Target, the chaperone modulator CbpM from Methylophaga pinxianii: MLNLMHQSHHKNFREQVKKVTYDEICLRCALPAETLSEMIEYGVIEPLFSSNKEEPIYFSSSSLMRVNTAIRLCRDLEVNIAGAALAIELLDEIKLLRKNLNNLQN

Starting binder: SDDEGLSPEEKKAKKKKMIKKIRKKVAKAQKLSDKLEGKFDGDEKPKAVFKGFQHFKAKANYYLDLADKYGVDVDLDELEERIDGWIAYLEQLA

This is the structural model for those sequences.
């Protein structure tokens, strides 16, 4: 119960999706541009498109976590980017289906 | 999505209408993409983004089928936002 009062105080600061550029991802994740391009091609991350058509293409800050997950999959499982992307997509689908299953059982 | 107070039949009809709308948008994006094929040779970043649209399309169609054929609760509002973004991007380039 005490956490509910804390929660309302912090919730009034608007949560904003931080945006990162292509180059920022390469720098922060220590990736060659070719590798990041491959991740975009296979859908590991997806560009954000703003209503202002003249702005550069950005990615959400959550894309950094997805890129890091793909890197770990490649390292730990010795798969290429296409394989890591497939694994991530299957995990996303499992989460969706588990959520749907829990809703039916309740 | 604003489903409060809707009957099960009304929710199903609204969902089917939304799926149909998104399928039309995916088809529109594909037509725009067809006009752009080959235009990014030599430009690594735009080429990668353009190729990513085909992956997005395949995934969108897959989840639309899950929602339509199996009743999986897919976030259709979020999917529509994503396809609208792709359309705006592709129109900018066409």
């Amino acid at each position: 119960m005490l956490n509910l009062m804390h929660q309302s105080h912090h919730k009034n600061f608007r949560e904003q999706v931080k945006k990162v550029t292509y180059d920022e991802i390469c720098l922060r994740c220590a990736l060659p541009a070719e590798t990041l391009s491959e991740m975009i091609e296979y859908g590991v991350i997806e560009p954000l498109f703003s209503s202002n058509k003249e702005e550069p293409i950005y990615f959400s800050s959550s894309s950094l976590m997805r890129v890091n997950t793909a890197i770990r999959l490649c390292r730990d499982l010795e798969v290429n980017i296409a394989g890591a992307a497939l694994a991530i997509e299957l995990l996303d689908e499992i989460k969706l289906l588990r959520k749907n299953l829990n809703n039916l059982q309740n | 999505s604003d489903d409060e107070g809707l009957s099960p039949e009304e929710k199903k009809a609204k969902k089917k209408k939304m799926i149909k709308k998104i399928r039309k948008k995916v088809a529109k994006a594909q037509k725009l993409s067809d006009k752009l094929e080959g235009k990014f040779d030599g430009d690594e970043k735009p080429k990668a983004v353009f190729k990513g649209f085909q992956h997005f399309k395949a995934k969108a169609n897959y989840y639309l089928d899950l929602a339509d054929k199996y009743g999986v609760d897919v976030d259709l509002d979020e999917l529509e936002e994503r396809i609208d973004g792709w359309i705006a991007y592709l129109e900018q380039l066409a």

The binder's second helix lies across target residues Y22, S37, E41, E46, E89, E93 and L96. The following loop reaches target L97 and N100, and the third helix meets target E46 and F49. All structures and binding effects here are computed estimates, untested by experiment.

## Trial 1: Q30 and G85

What does Q30→E/G85→S do to the starting binder?

Result: Predicted binding is essentially unchanged, so the start remains the running best. Position 30, in the first helix, has no steady target contact before or after. In the third helix, serine 85 only grazes target F49, as glycine did. Binder Q92 leaves target K53 without evident cost.

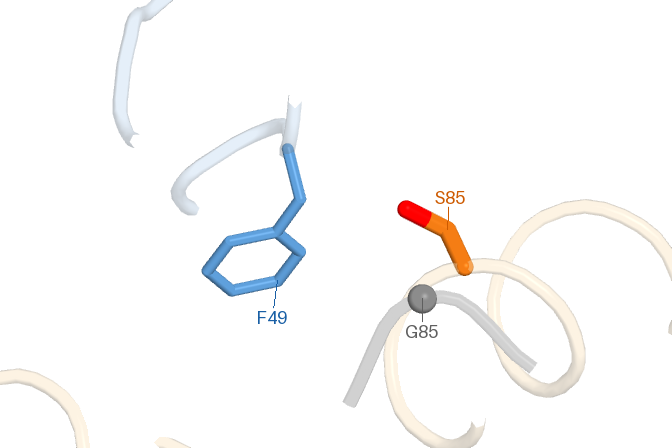
G85→S near target F49, with the old side chain gray, the new one orange and target residues blue. In every panel, a dashed line is a polar contact in that particular model; only those that persist from model to model count as bonds in the text.

## Trial 2: A48

How does A48→Q fare in the second helix?

Result: It ranks worse and is dropped. Alanine packs against target S37. The longer glutamine also reaches I40 and E41, but the binder shifts, gaining a salt bridge from its K51 to target E41 while losing packing on target Y22, P47 and G43. The extra bulk probably disturbs a close fit.

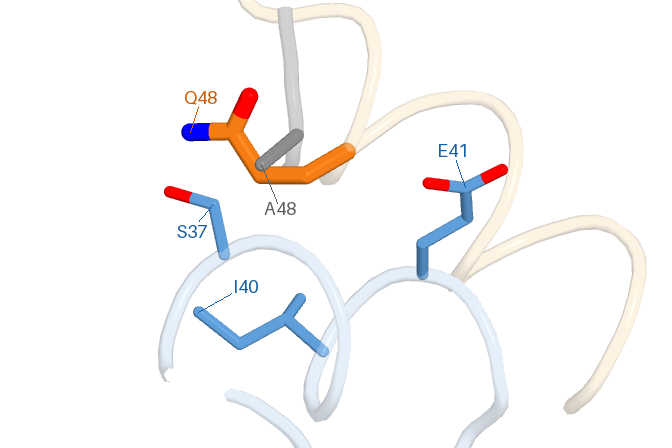
A48→Q with target S37, I40 and E41.

## Trial 3: F56

What follows from F56→R in the second helix?

Result: The design is far less likely to bind, by the model. Both side chains pack against target E46, but arginine forms no salt bridge with it. A flat, nonpolar ring may suit this spot better than a flexible, charged chain that is costly to bury.

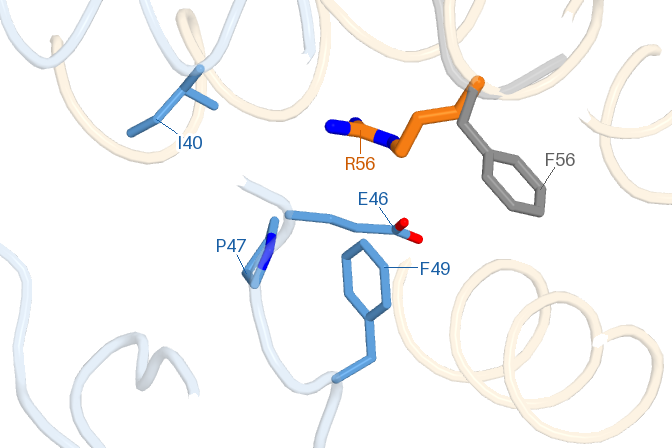
F56→R with target I40, E46, P47 and F49.

## Trial 4: D65 and L90

What happens with D65→T/L90→F, in the second and third helices?

Result: The pair is predicted to boost binding and becomes the running best. Neither position contacts the target steadily, before or after. Binder Y89 gains packing on target P56, while binder V49 leaves target P47 and binder W86 loses its hydrogen bond to target E46. The contacts do not explain the gain, and neither mutation can be credited alone.

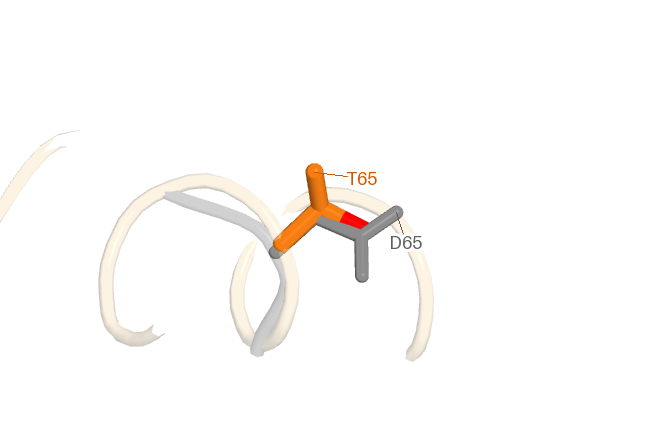
D65→T, with no target residue close enough to draw.

## Trial 5: R23

Does R23→K in the first helix matter?

Result: It ranks about the same and is not kept. The swap preserves positive charge, and neither side chain engages the target.

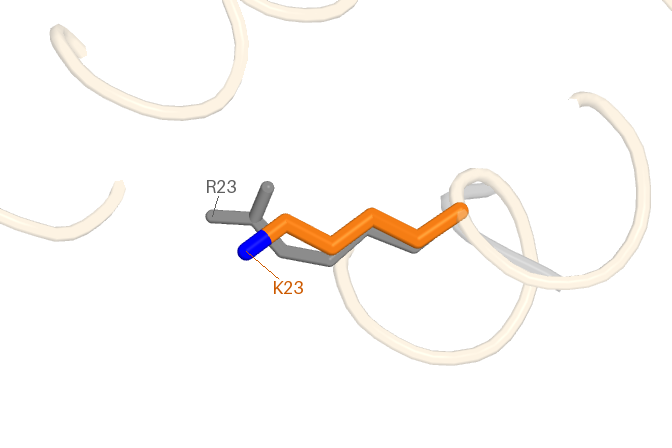
R23→K, with no target residue within drawing range.

## Trial 6: E44 and G52

How does E44→K/G52→S affect the second helix?

Result: The pair is predicted to diminish binding. Lysine 44 gives up glutamate's packing on target S37. Glycine 52 only brushes target I40 and E41, whereas serine packs on I40 and hydrogen-bonds to its backbone. Farther away, binder H55 loses its hydrogen bond to target E89, and packing on target L97 and P56 disappears. Either mutation could be responsible.

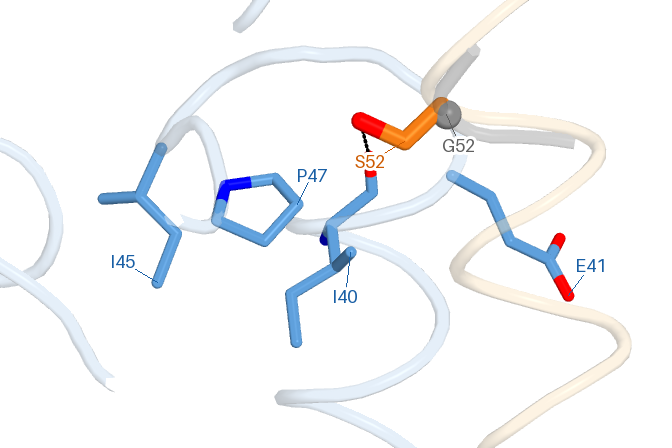
G52→S with target I40, E41, I45 and P47.

## Trial 7: Q30

What does Q30→E do alone?

Result: The ranking holds level, and the running best stands. Neither residue has a lasting target contact, which probably explains why the added charge matters little.

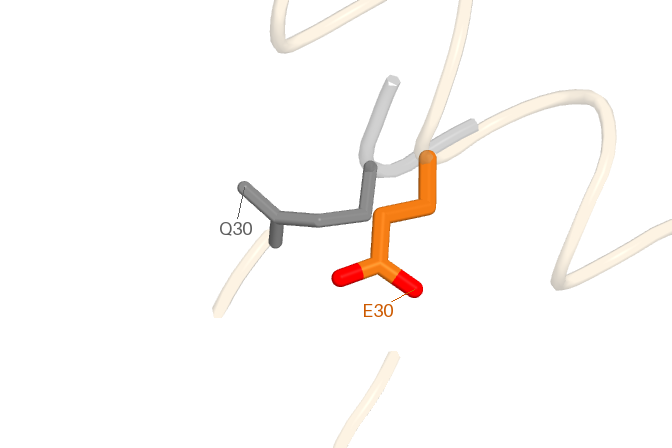
Q30→E, with no target residue near enough to show.

## Trial 8: A48

How does A48→Q fare alongside T65 and F90?

Result: It ranks far worse. Here alanine packs on target S37 and I40, while glutamine keeps only S37. Binder K45 loses its salt bridge to target D23, and binder F56 leaves target E46. In both backgrounds, the smaller side chain appears to seat the helix better.

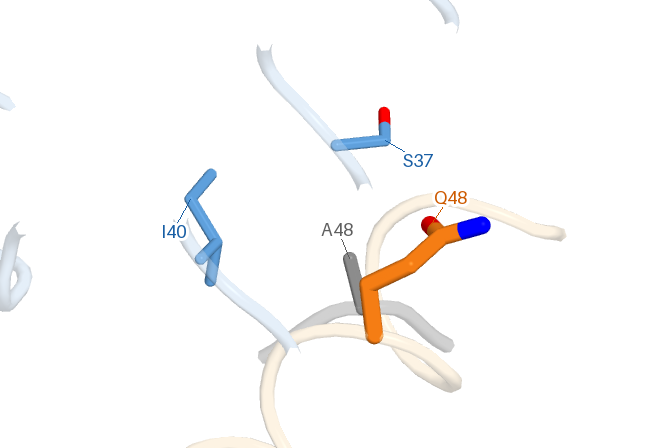
A48→Q with target S37 and I40.

## Trial 9: G52

What is the effect of G52→R?

Result: Binding becomes far less likely, by the model. Glycine sits just within reach of target I40 and E41; with arginine, no reliable bound arrangement emerges. There is probably too little room for a long side chain, even with a negative charge nearby.

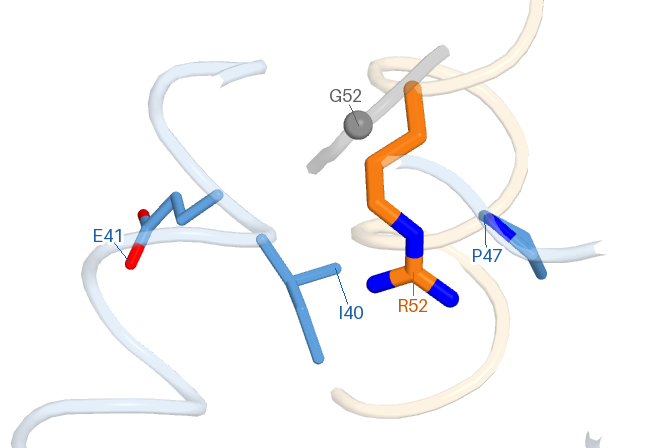
G52→R with target I40, E41 and P47.

## Trial 10: K59

What comes of K59→L in the second helix?

Result: It is predicted to diminish binding sharply. Lysine lightly touches target G43, E46 and E89, while leucine grazes only E89. Packing on target E46, L97 and P56 is lost elsewhere. A positive charge near these glutamates may matter more than its light contacts suggest.

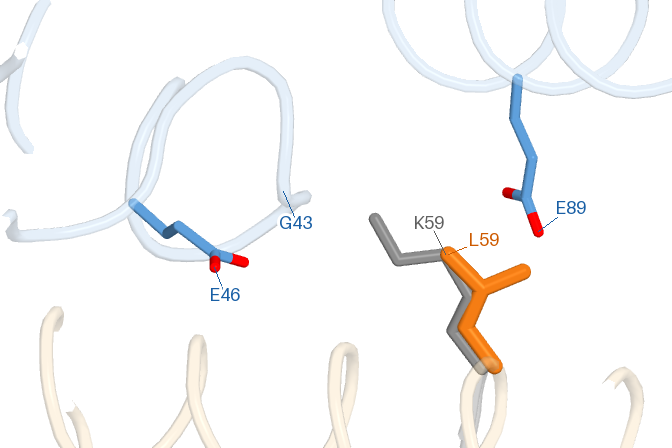
K59→L with target G43, E46 and E89.

## Trial 11: K57

How does K57→I, also in the second helix, compare?

Result: It ranks better and joins T65 and F90 in the running best. Neither residue makes steady target contact. However, binder K59 now forms a salt bridge with target E89, binder W86 regains its hydrogen bond to target E46, and binder E44 packs on target E34. Packing on target G43 and P56 is lost. Isoleucine may act indirectly, by adjusting how the binder's helices sit.

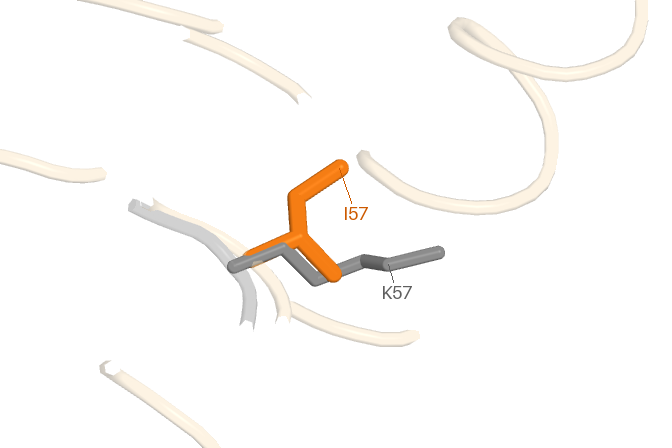
K57→I, with no target residue close enough to draw.

## Trial 12: A88

What does A88→M do in the third helix?

Result: Predicted binding stays about the same, and alanine is retained. Methionine reaches target F49, S50 and S51, where alanine has no steady contact, while binder E44 leaves target E34. More contact need not mean a better design.

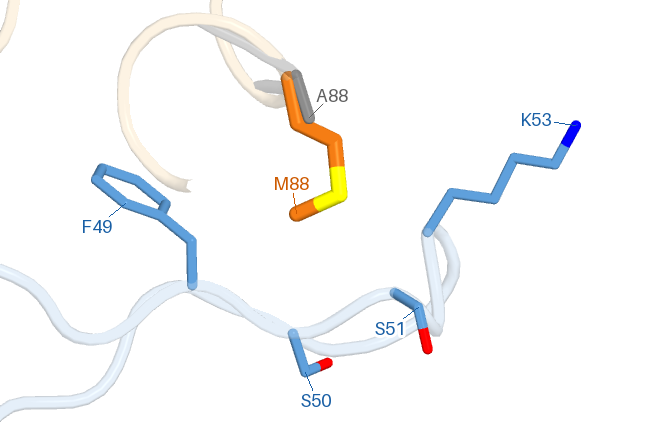
A88→M with target F49, S50, S51 and K53.

## Trial 13: K59

How does the design respond to K59→F?

Result: It ranks far worse. Lysine's salt bridge to target E89 disappears, and phenylalanine finds no stable contact. The binder shifts, losing the hydrogen bond from its H55 to target E89 and packing on target E34 and E46. As with leucine, a nonpolar side chain seems poorly matched to this acidic patch.

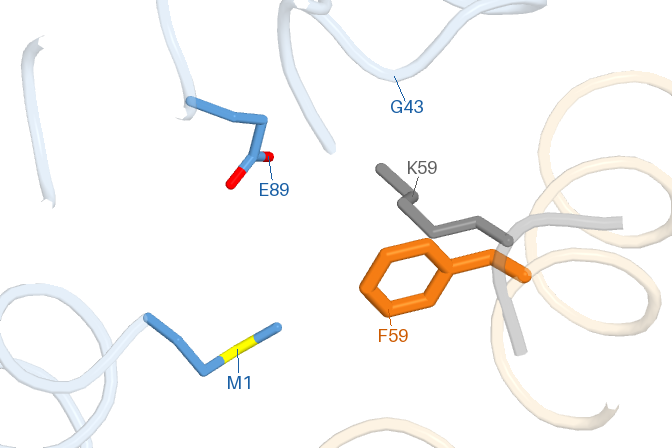
K59→F with target M1, G43 and E89.

## Trial 14: K45 and K51

What does K45→E/K51→R bring to the second helix?

Result: The design is less likely to bind, by the model. Position 45 still packs on target Y22 but loses its salt bridge to D23. Arginine 51 keeps lysine's packing on target E41 and adds a salt bridge. Binder E44 also leaves target E34. Placing glutamate near the acidic D23 plausibly outweighs the new bridge, though the mutations are not tested separately.

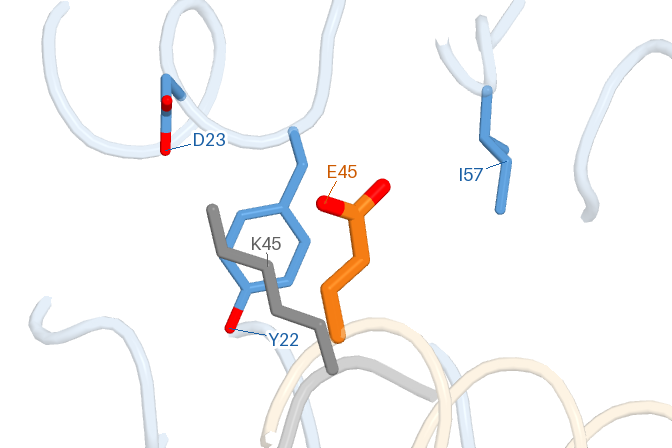
K45→E with target Y22, D23 and I57.

## Trial 15: A88

What happens with A88→H?

Result: The ranking is effectively unchanged. Histidine skims target S50 and S51, which alanine does not steadily reach. Together with methionine's outcome, this suggests a tolerant position at the interface edge.

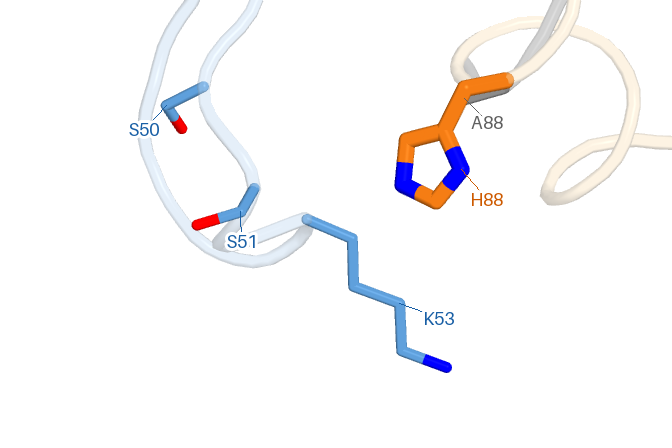
A88→H with target S50, S51 and K53.

## Trial 16: L66

How does L66→Y fare in the second helix?

Result: It ranks about level and is not adopted. Leucine only grazes target E93, while tyrosine packs against it and forms a hydrogen bond. Binder Y62 already bonds to that glutamate, so another partner may add little.

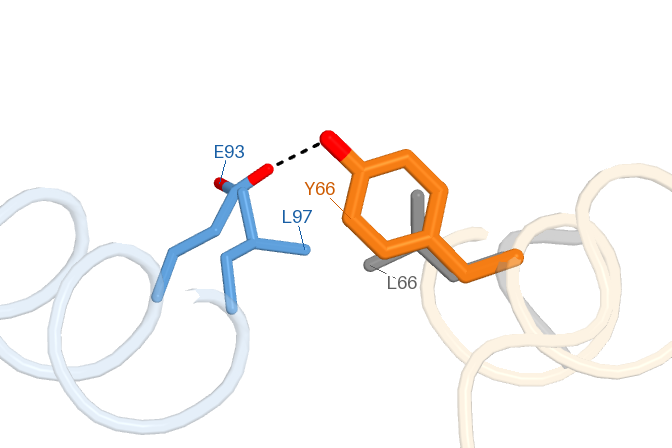
L66→Y with target E93 and L97.

## What the target wants

The overall best carries K57→I/D65→T/L90→F and ranks far better than the start, with a confidently predicted interface.

Final binder: SDDEGLSPEEKKAKKKKMIKKIRKKVAKAQKLSDKLEGKFDGDEKPKAVFKGFQHFIAKANYYLTLADKYGVDVDLDELEERIDGWIAYFEQLA

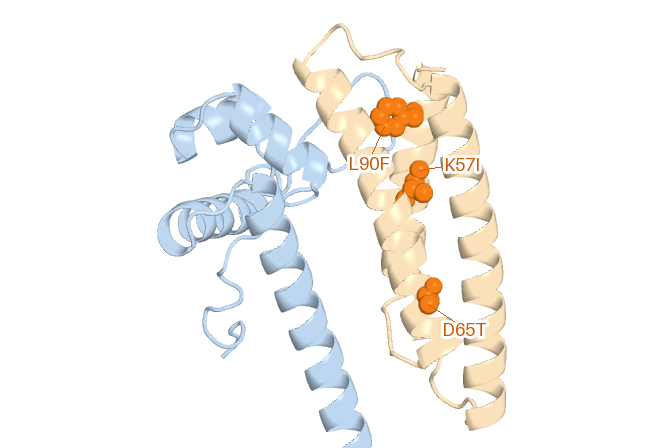
The final complex, with the target pale blue, the binder pale orange and changed side chains as orange spheres.

The predictions favor positive or hydrogen-bonding partners for the target's acidic residues. Binder K45 pairs with target D23, binder H55 and K59 with target E89, binder Y62 with target E93, and binder R82 and W86 with target E46.

Aromatic and nonpolar side chains supply packing: binder F56 on target E46, binder W86 and Y89 on target F49, binder V49 on target I57, and binder Y63 and V72 on target L96. Of these, only F56 is tested by mutation.

The predictions also favor small residues at binder positions 48 and 52, and isoleucine at 57 and the T65/F90 pair outside the contact surface. They argue against glutamine at 48, arginine at 52 or 56, nonpolar replacements at 59 and, less certainly, a negative charge at 45.